The target was a flavin reductase like domain-containing protein from Gammaproteobacteria. Its site was a broad one, taking in a helical patch, neighbouring strands and loops, and the N-terminal tail.

Target sequence: MTQINQHRSLRDAFGQFATGVTVVTSRGQQGQPIGLTANSFASVSLEPPMVSWCIDKSSNRFAEFERADHYTISVLTAEQQAISNLFAMRSWDDTVFDDTEWFTGPNDVPQLPDVSARFHCQTTHRYAGGDHLIIVGTVLEFESTPKAPLLFFQGEYNALK

The starting design was a 63-residue minibinder: RLLSYDELVEEVYDRYYDRIEEIAEENNLTFVDIEPYIYHGGNYIYFKFLDDDDDDVYYYIRV

A model of the two together, with the target as the first chain:
């Protein structure tokens, strides 16, 4: 067995830090919509406005997000667990966008409706982070609507009480 | 319509069926479940297997 993952105890320790959940969307090389679920979102700067997220180098979407000049980060609500599962388990499948509502946003980037916040970004920096790439973007446009967030804690979805 | 978690698990299982069966047969394991991983922008899947010879031992294989 080459895949017994000793990182499981480290991953469990990471899971003690509760996060929100996001879906990151962009366009692939053939213009197809792409997206994946991530919980690594962080604010970086107010001036200029910047955010970061991390993508696993082994992701099926790594090459496409690495080269993307624009993307959108959508912060999911407590009602959007199914959307989180969709983009976590089928990010490789271009047809996942047939299974959920979406619309074309700025710079032709797909966006999801009914989210708690949305950040449309231009990729500014790409930093190595071990087995991940840290993507830093300048926020070109954003929207927010106060809604109960979808949380991720100890490897499971959660919600505010 | 959005698929349930169980429906998504079935679709992933169907997509990787040949690979799951190959791993199980070559290594004397029984497939148990699929675990998605979303930490740090990860979108990969762990296949959870039980050791055919030891009911208390699980193997996790990333795909």
């Amino acid at each position: 067995m080459t895949q017994i993952n000793q990182h499981r105890s480290l991953r469990d320790a990471f899971g003690q830090f509760a996060t929100g959940v996001t879906v990151v969307t962009s366009r692939g090389q053939q213009g197809q919509p792409i997206g994946l679920t991530a919980n690594s979102f962080a604010s970086v700067s107010l001036e200029p406005p910047m955010v970061s997220w991390c993508i696993d180098k082994s992701s099926n979407r790594f090459a496409e997000f690495e080269r993307a000049d624009h993307y959108t980060i959508s912060v999911l609500t407590a009602e959007q667990q199914a959307i989180s599962n969709l983009f976590a388990m089928r990010s490789w499948d271009d047809t996942v966008f047939d299974d959920t509502e979406w619309f074309t946003g700025p710079n032709d980037v797909p966006q999801l409706p009914d989210v708690s916040a949305r950040f449309h970004c231009q990729t500014t920096h790409r930093y190595a982070g071990g087995d991940h790439l840290i993507i830093v973007g300048t926020v070109l446009e954003f929207e927010s609507t106060p809604k109960a967030p979808l949380l991720f804690f100890q490897g499971e979805y959660n919600a505010l009480k | 319509r959005l698929l349930s978690y169980d429906e998504l698990v079935e679709e992933v299982y169907d997509r990787y069926y040949d690979r799951i069966e190959e791993i199980a047969e070559e290594n004397n394991l029984t497939f148990v479940d699929i675990e998605p991983y979303i930490y740090h922008g990860g979108n990969y899947i762990y296949f959870k297997f039980l050791d055919d010879d030891d009911d208390d031992v699980y193997y996790y294989i990333r795909v």

All structures and outcomes described here came from a model, and none was measured in an experiment. In the starting complex, the binder's first helix lay against target Asn85, Leu86, Met89, Arg90 and Trp92. Its first strand ran past target Arg11, Thr37 and Phe152 into a loop beside target Asn39, Cys54 and His132, while its third strand reached the target's tail. Each step changed the parent, meaning the best design up to that point.

In the first step, the binder with L8Q+V12N+P36Y was predicted to bind less avidly than the parent. All three original residues had touched target Met89, and binder Leu8 had also rested on target Asn85, Leu86 and Arg90. The variant could not be placed reliably. Polar amides may have suited this greasy patch poorly, though no single change could be blamed.

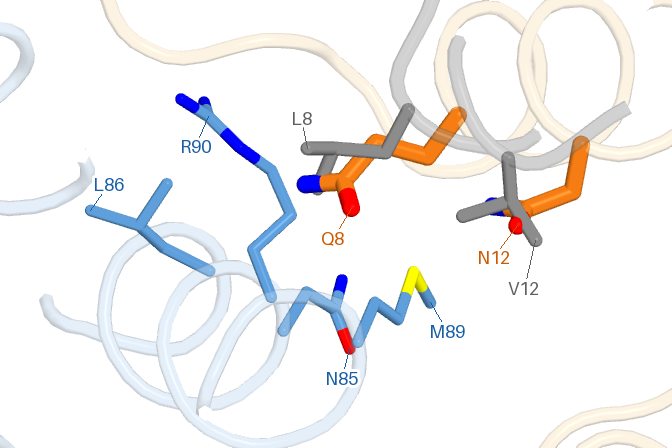
L8Q and V12N near target Asn85, Leu86, Met89 and Arg90, with old side chains in gray, new ones in orange and target residues in blue. Only one of the repeated predictions is pictured each time, with dashes for its possible hydrogen bonds; the text goes by what most predictions agree on, which may be fewer bonds.

Given R1N+L8M+I61L, the model expected diminished binding. Binder Arg1 and Ile61 had only grazed target Asp99 and Gln3, respectively, which made the well-packed Leu8 the likeliest source of the loss. Methionine is hydrophobic too, but longer and more flexible. No dependable pose emerged to check this against.

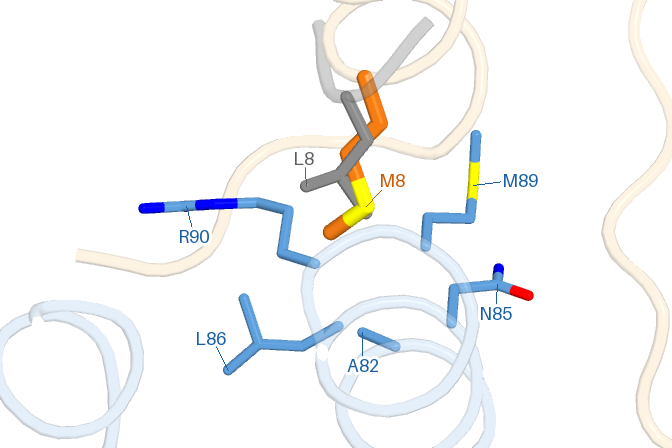
L8M near target Ala82, Asn85, Leu86, Met89 and Arg90.

Predicted binding under Y37E+N43V+Y59W was preserved, and the parent stayed. Binder Glu37 only brushed target Arg11, on which the tyrosine had packed. Binder Val43 gave up hydrogen bonds to target Ser59 and Ser91 and settled against Ala88, while binder Trp59 covered target Met1, Thr2 and Gln3 in place of Met1 and Ile4. The binder's helix also reached target Met1, perhaps offsetting the lost salt bridge from binder Glu35 to target Arg8.

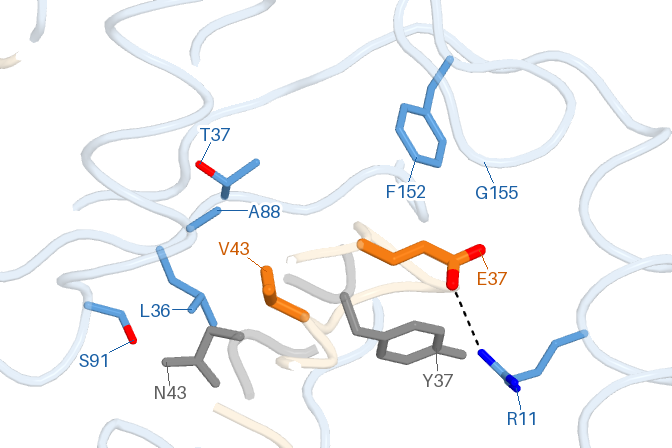
N43V and Y37E with target Arg11, Thr37, Ala88, Ser91 and Phe152.

The computed outcome of N43I+Y59W+I61V for engagement of the target was essentially no change. Binder Ile43 likewise traded hydrogen bonds for packing on target Ala88, and binder Trp59 and Val61 both met target Met1. Contacts with target Arg11, Asp56 and Arg8 were lost elsewhere. Position 43 thus seemed to accept either a polar or a branched hydrophobic side chain.

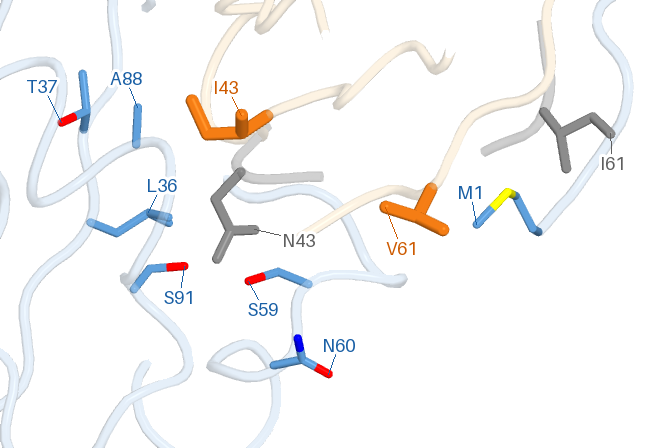
N43I and I61V with target Met1, Ser59, Ala88 and Ser91.

When introduced alone, Y5K had no appreciable effect on modelled binding. The binder's tyrosine had lain on target Met89, whereas the lysine scarcely reached target Asn85. The ring was apparently dispensable, perhaps because other binder residues still covered that methionine.

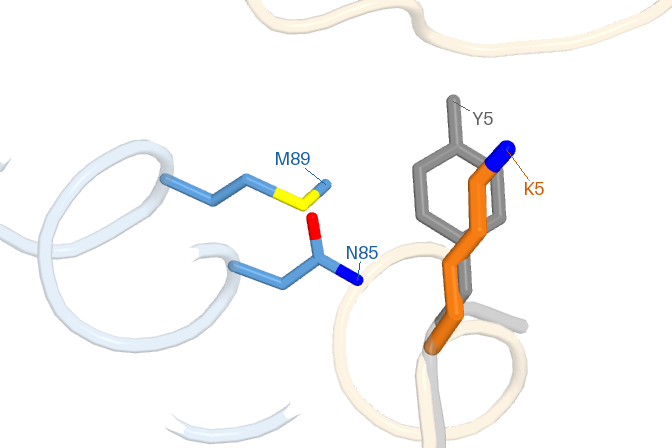
Y5K beside target Asn85 and Met89.

In the L2N+L8M+I38Y variant, the predicted interaction was weakened, and its position on the target was uncertain. Besides Leu8, this step altered binder Leu2, which had sat on target Ala82, Ile83 and Thr100, and binder Ile38, which had sat on target Thr37 and Phe152. Added polarity at position 2 or bulk at 38 could each have contributed.

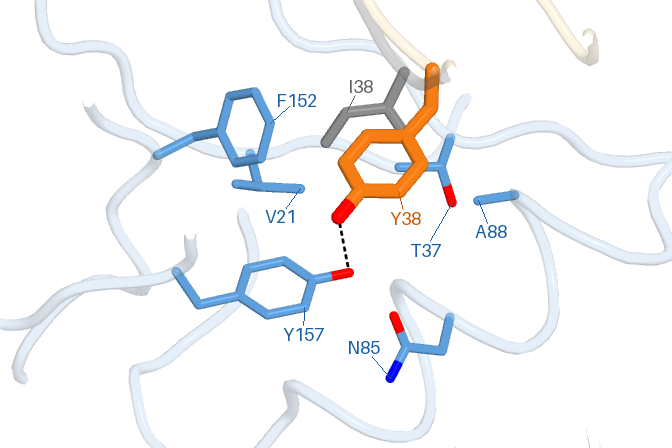
I38Y among target Val21, Thr37, Phe152 and Tyr157.

With L8D alone, the binder was expected to hold the target less avidly than the parent, and no credible complex was obtained. Aspartate might have paired with target Arg90, but it probably cost too much to bury a charge beside target Leu86 and Met89.

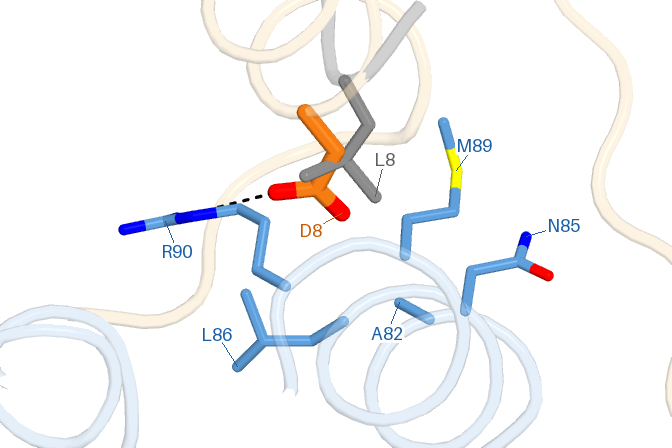
L8D beside target Asn85, Leu86, Met89 and Arg90.

Given L8F+Y44M+I45L, the model again expected diminished binding and could not settle on a pose. Binder Tyr44 had packed on target Asp56, and binder Ile45 had skimmed target Met89. A phenyl ring may have been too large for the space Leu8 occupied, but the accompanying changes left that open.

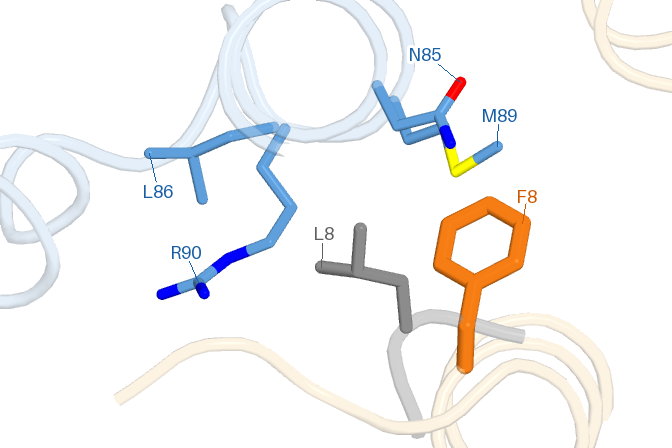
L8F near target Asn85, Leu86, Met89 and Arg90.

Modelled binding under H40G was preserved, without displacing the parent. Binder His40 had packed on target Phe14 and His132 and made backbone hydrogen bonds to target Asn39 and His132. Glycine kept only the bond to His132, suggesting that the imidazole added little on balance.

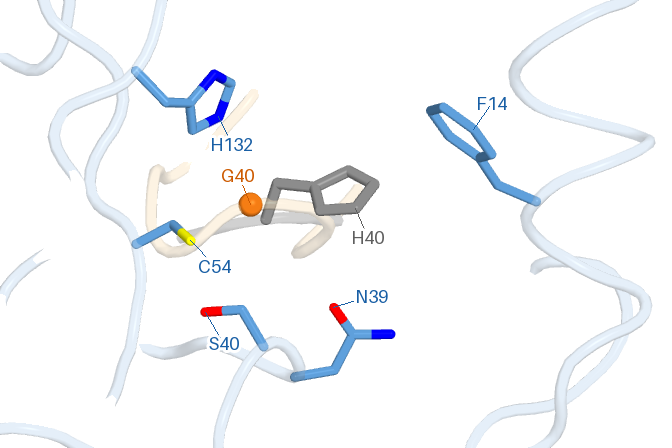
H40G with target Phe14, Asn39, Ser40, Cys54 and His132.

The predicted outcome of L8I+E11D+R15E was a loss, with no trustworthy pose. Binder Glu11 had formed a salt bridge with target Arg90, which the shorter aspartate might not reach. Binder Arg15 had lain on target Trp92, a less natural partner for a carboxylate. Isoleucine also moved the branch point at position 8, so several explanations remained.

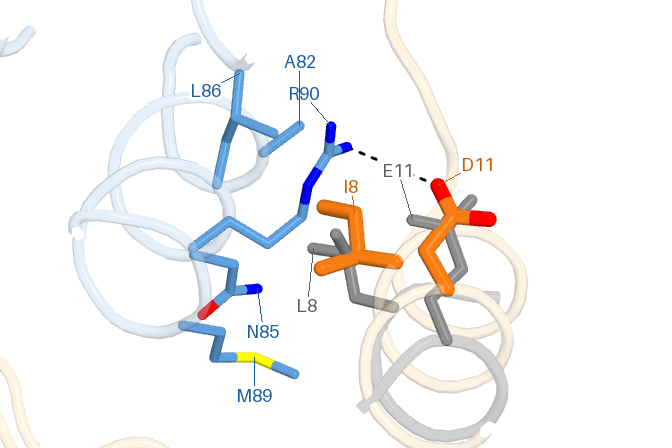
L8I and E11D near target Asn85, Leu86, Met89 and Arg90.

When introduced into the parent, I61S left computed binding about level and was not kept. The binder's isoleucine had grazed target Gln3, and the serine grazed target Met1. The pose shifted, bringing binder Tyr16 and Ile23 onto target Met1 while binder Tyr5 left target Met89 and the salt bridge to target Arg8 broke. These gains and losses may have cancelled.

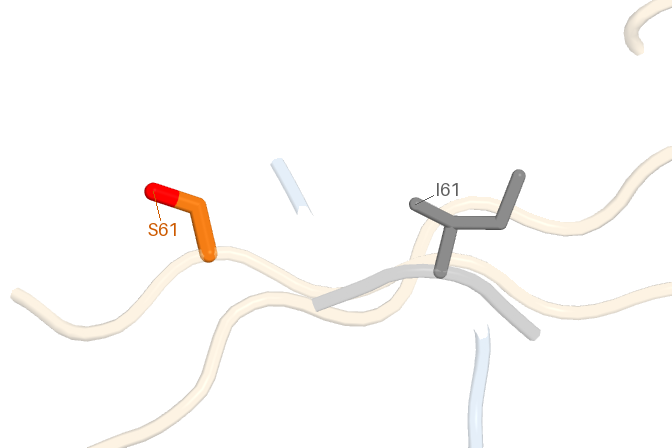
I61S, with the old binder laid onto the new pose and no target residue near enough to draw.

In the L2V+L8S+E11D variant, the modelled interaction was weakened and no firm placement was found. Each change shortened a binder side chain facing the target's helical patch, plausibly withdrawing packing from target Ile83, Leu86 and Met89 along with the salt bridge to Arg90.

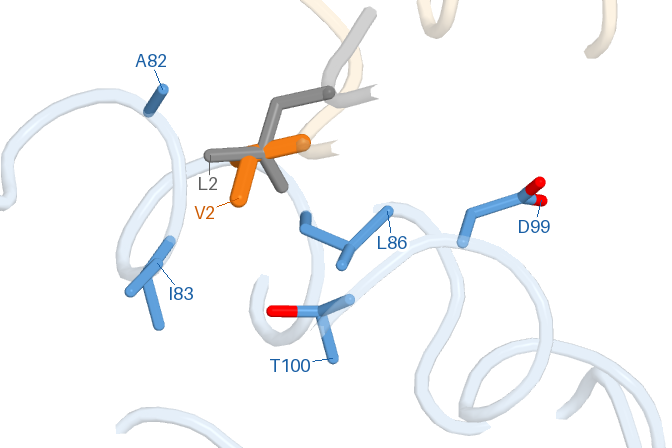
L2V beside target Ala82, Ile83, Leu86, Asp99 and Thr100.

The binder with only L8V was predicted to bind less avidly than the parent, again without a reliable pose. Valine is hydrophobic but shorter than leucine and less comfortable in a helix. Together with L8D, this suggested that the patch around target Leu86 and Met89 needed leucine's shape as well as its nonpolar character.

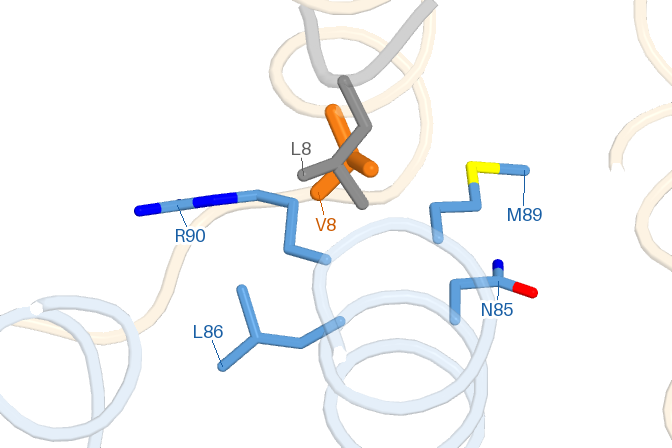
L8V beside target Asn85, Leu86, Met89 and Arg90.

Given H40K, the model expected improved binding, and this variant became the parent. Binder Lys40 left target Phe14 but packed on target Ser40 and His132, and it added a backbone-to-backbone hydrogen bond with target Asn39. Nearby, binder Tyr37 gained target Phe152 and Gly155, and binder Tyr39 gained target His132. Since glycine had been neutral, the benefit probably came from the slender side chain helping to seat the loop, rather than from simply removing histidine.

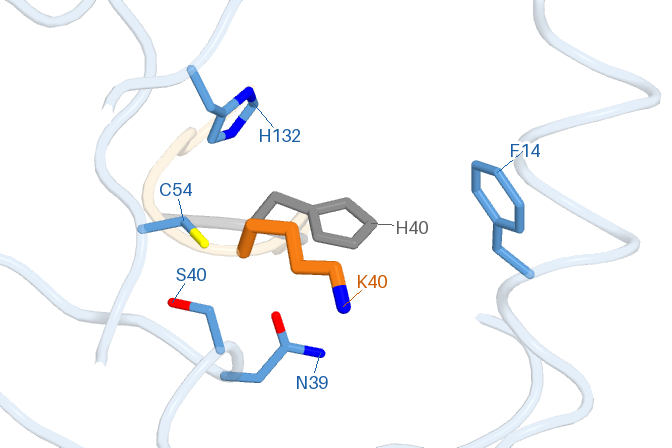
H40K with target Phe14, Asn39, Ser40, Cys54 and His132.

Predicted binding under P36L was improved, and the change was carried forward. The binder's proline had touched only target Met89, whereas leucine spanned Ala88 and Met89. Binder Ile45 also closed onto target Met89, and binder Tyr60 formed a backbone hydrogen bond with target Asn5. Leucine likely filled the hydrophobic patch more fully, and it suits a strand better than proline does.

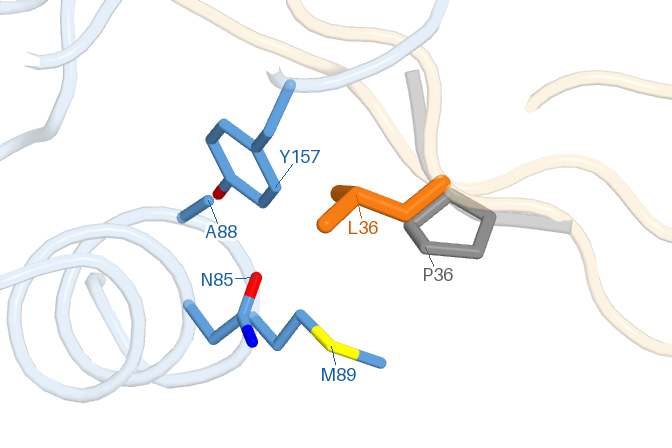
P36L with target Asn85, Ala88, Met89 and Tyr157.

The computed outcome of L3P+Y5F+R19E was an improvement, giving a new parent. Binder Pro3 packed on target Leu86, where the leucine had merely brushed Arg90, and binder Phe5 stayed on target Met89. Binder Glu19 replaced the arginine's hydrogen bond to target Thr2 with one to the backbone of Met1, against which binder Tyr16 and Ile23 now packed as well. This extra burial may have outweighed the lost salt bridge to target Arg8, but credit could not be divided among the changes.

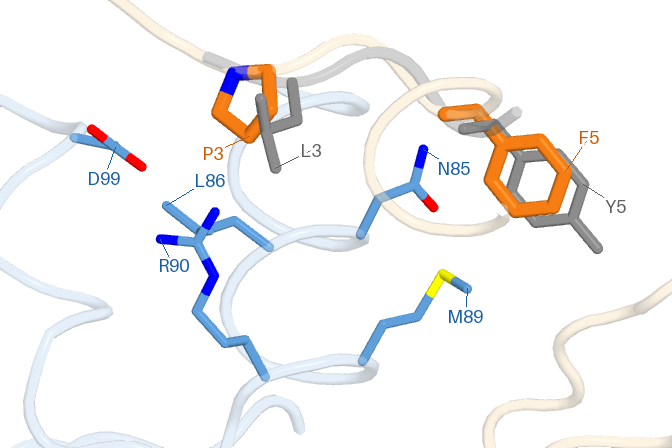
L3P and Y5F with target Asn85, Leu86, Met89, Arg90 and Asp99.

When introduced into this parent, I38F+G42V+Y46H sharply impaired predicted binding. Binder Phe38 kept the isoleucine's contacts with target Thr37, Asn39, Phe152 and Tyr157 and added Val21. Binder Val42 pressed on target Asp56 and His132, which glycine had hardly touched, and binder His46 retained the tyrosine's partners, target Ile4 and Arg11. However, binder Lys40 lost its backbone pairing with target Asn39 and its packing on Ser40. Added bulk on either side may have pushed the loop out of place.

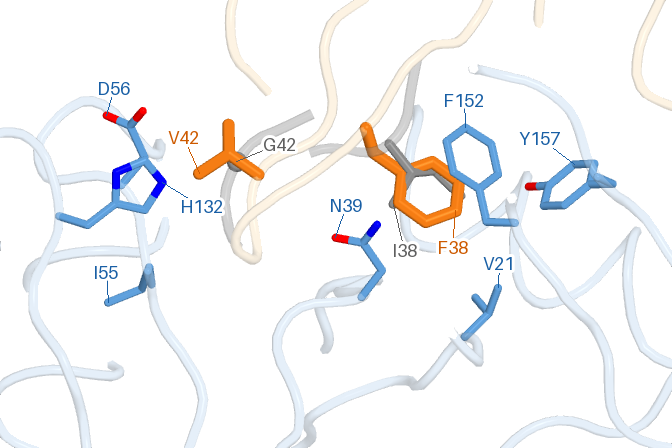
I38F and G42V with target Val21, Asn39, Asp56, His132, Phe152 and Tyr157.

In the V9A+R15M+Y39F variant, the modelled interaction was strengthened, and all three changes were kept. Binder Ala9, like the valine, was only marginally in contact with target Met89, and binder Met15 took over the packing on target Trp92. Binder Phe39 stayed on target Phe14 and His132 but left Arg11, while binder Leu8 regained target Arg90. Less polar groups may have suited these aromatic neighbours, though the contacts did not clearly explain the gain.

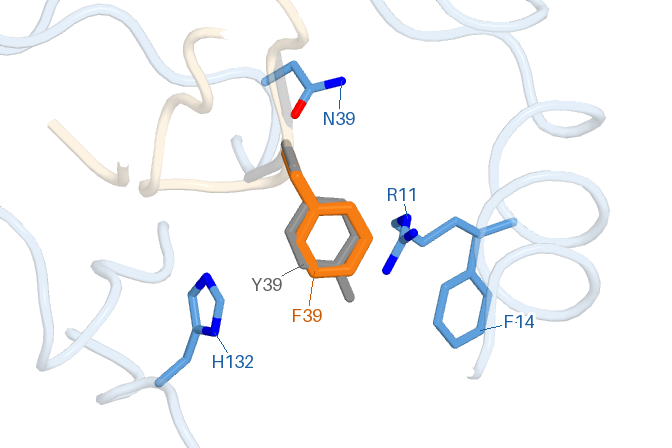
Y39F with target Arg11, Phe14, Asn39 and His132.

The binder with L2I+L36A+K40P was predicted to bind far less avidly than the parent. Binder Ile2 kept the leucine's contacts, but binder Ala36 lost target Asn85 and Ala88 and held only Met89. Binder Pro40, which has no backbone NH, lost the hydrogen bonds to target Asn39 and the packing on Ser40, retaining just a backbone bond to His132. The latter two changes undid contacts from earlier gains and were the likely causes, although neither was tested alone.

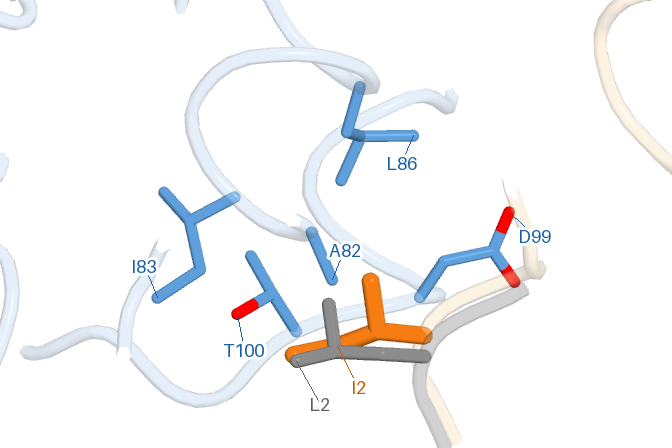
L2I beside target Ala82, Ile83, Leu86, Asp99 and Thr100.

The best design overall carried L3P+Y5F+V9A+R15M+R19E+P36L+Y39F+H40K. It was predicted to bind far better than the start, and the model was confident of its interface.

Final sequence: RLPSFDELAEEVYDMYYDEIEEIAEENNLTFVDIELYIFKGGNYIYFKFLDDDDDDVYYYIRV

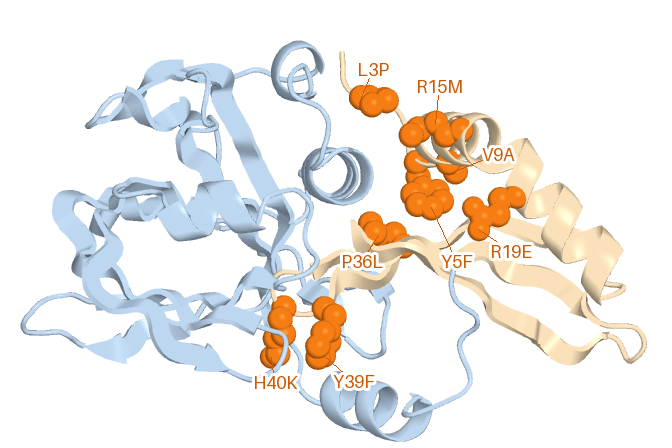
The final complex, with the target in pale blue, the binder in pale orange and side chains that differ from the start as orange spheres.

The predictions favored a hydrophobic cover over target Asn85, Leu86, Ala88 and Met89, built on leucines at binder positions 8 and 36. Every variant that replaced Leu8 fared worse, even with valine as the only change. Around this core, the best design had binder Leu2 on target Ile83, Pro3 on Leu86, Glu11 paired with Arg90 and Met15 on Trp92, although none of these was tested singly.

They also favored a closely seated loop, with binder Lys40 pairing backbones with target Asn39 and binder Gly41 with target Cys54 and Asp56. Beside it, binder Ile38 met target Phe152 and Tyr157, and binder Phe39 met target Phe14 and His132. Extra bulk at 38 and 42, proline at 40 and alanine at 36 appeared in the largest predicted losses and were best avoided, though each came with other changes. The target's tail was held by the binder's helix around Met1 and by backbone pairing with binder Tyr58 and Tyr60, while binder positions 5, 43, 59 and 61 tolerated substitution and offered the most room to vary.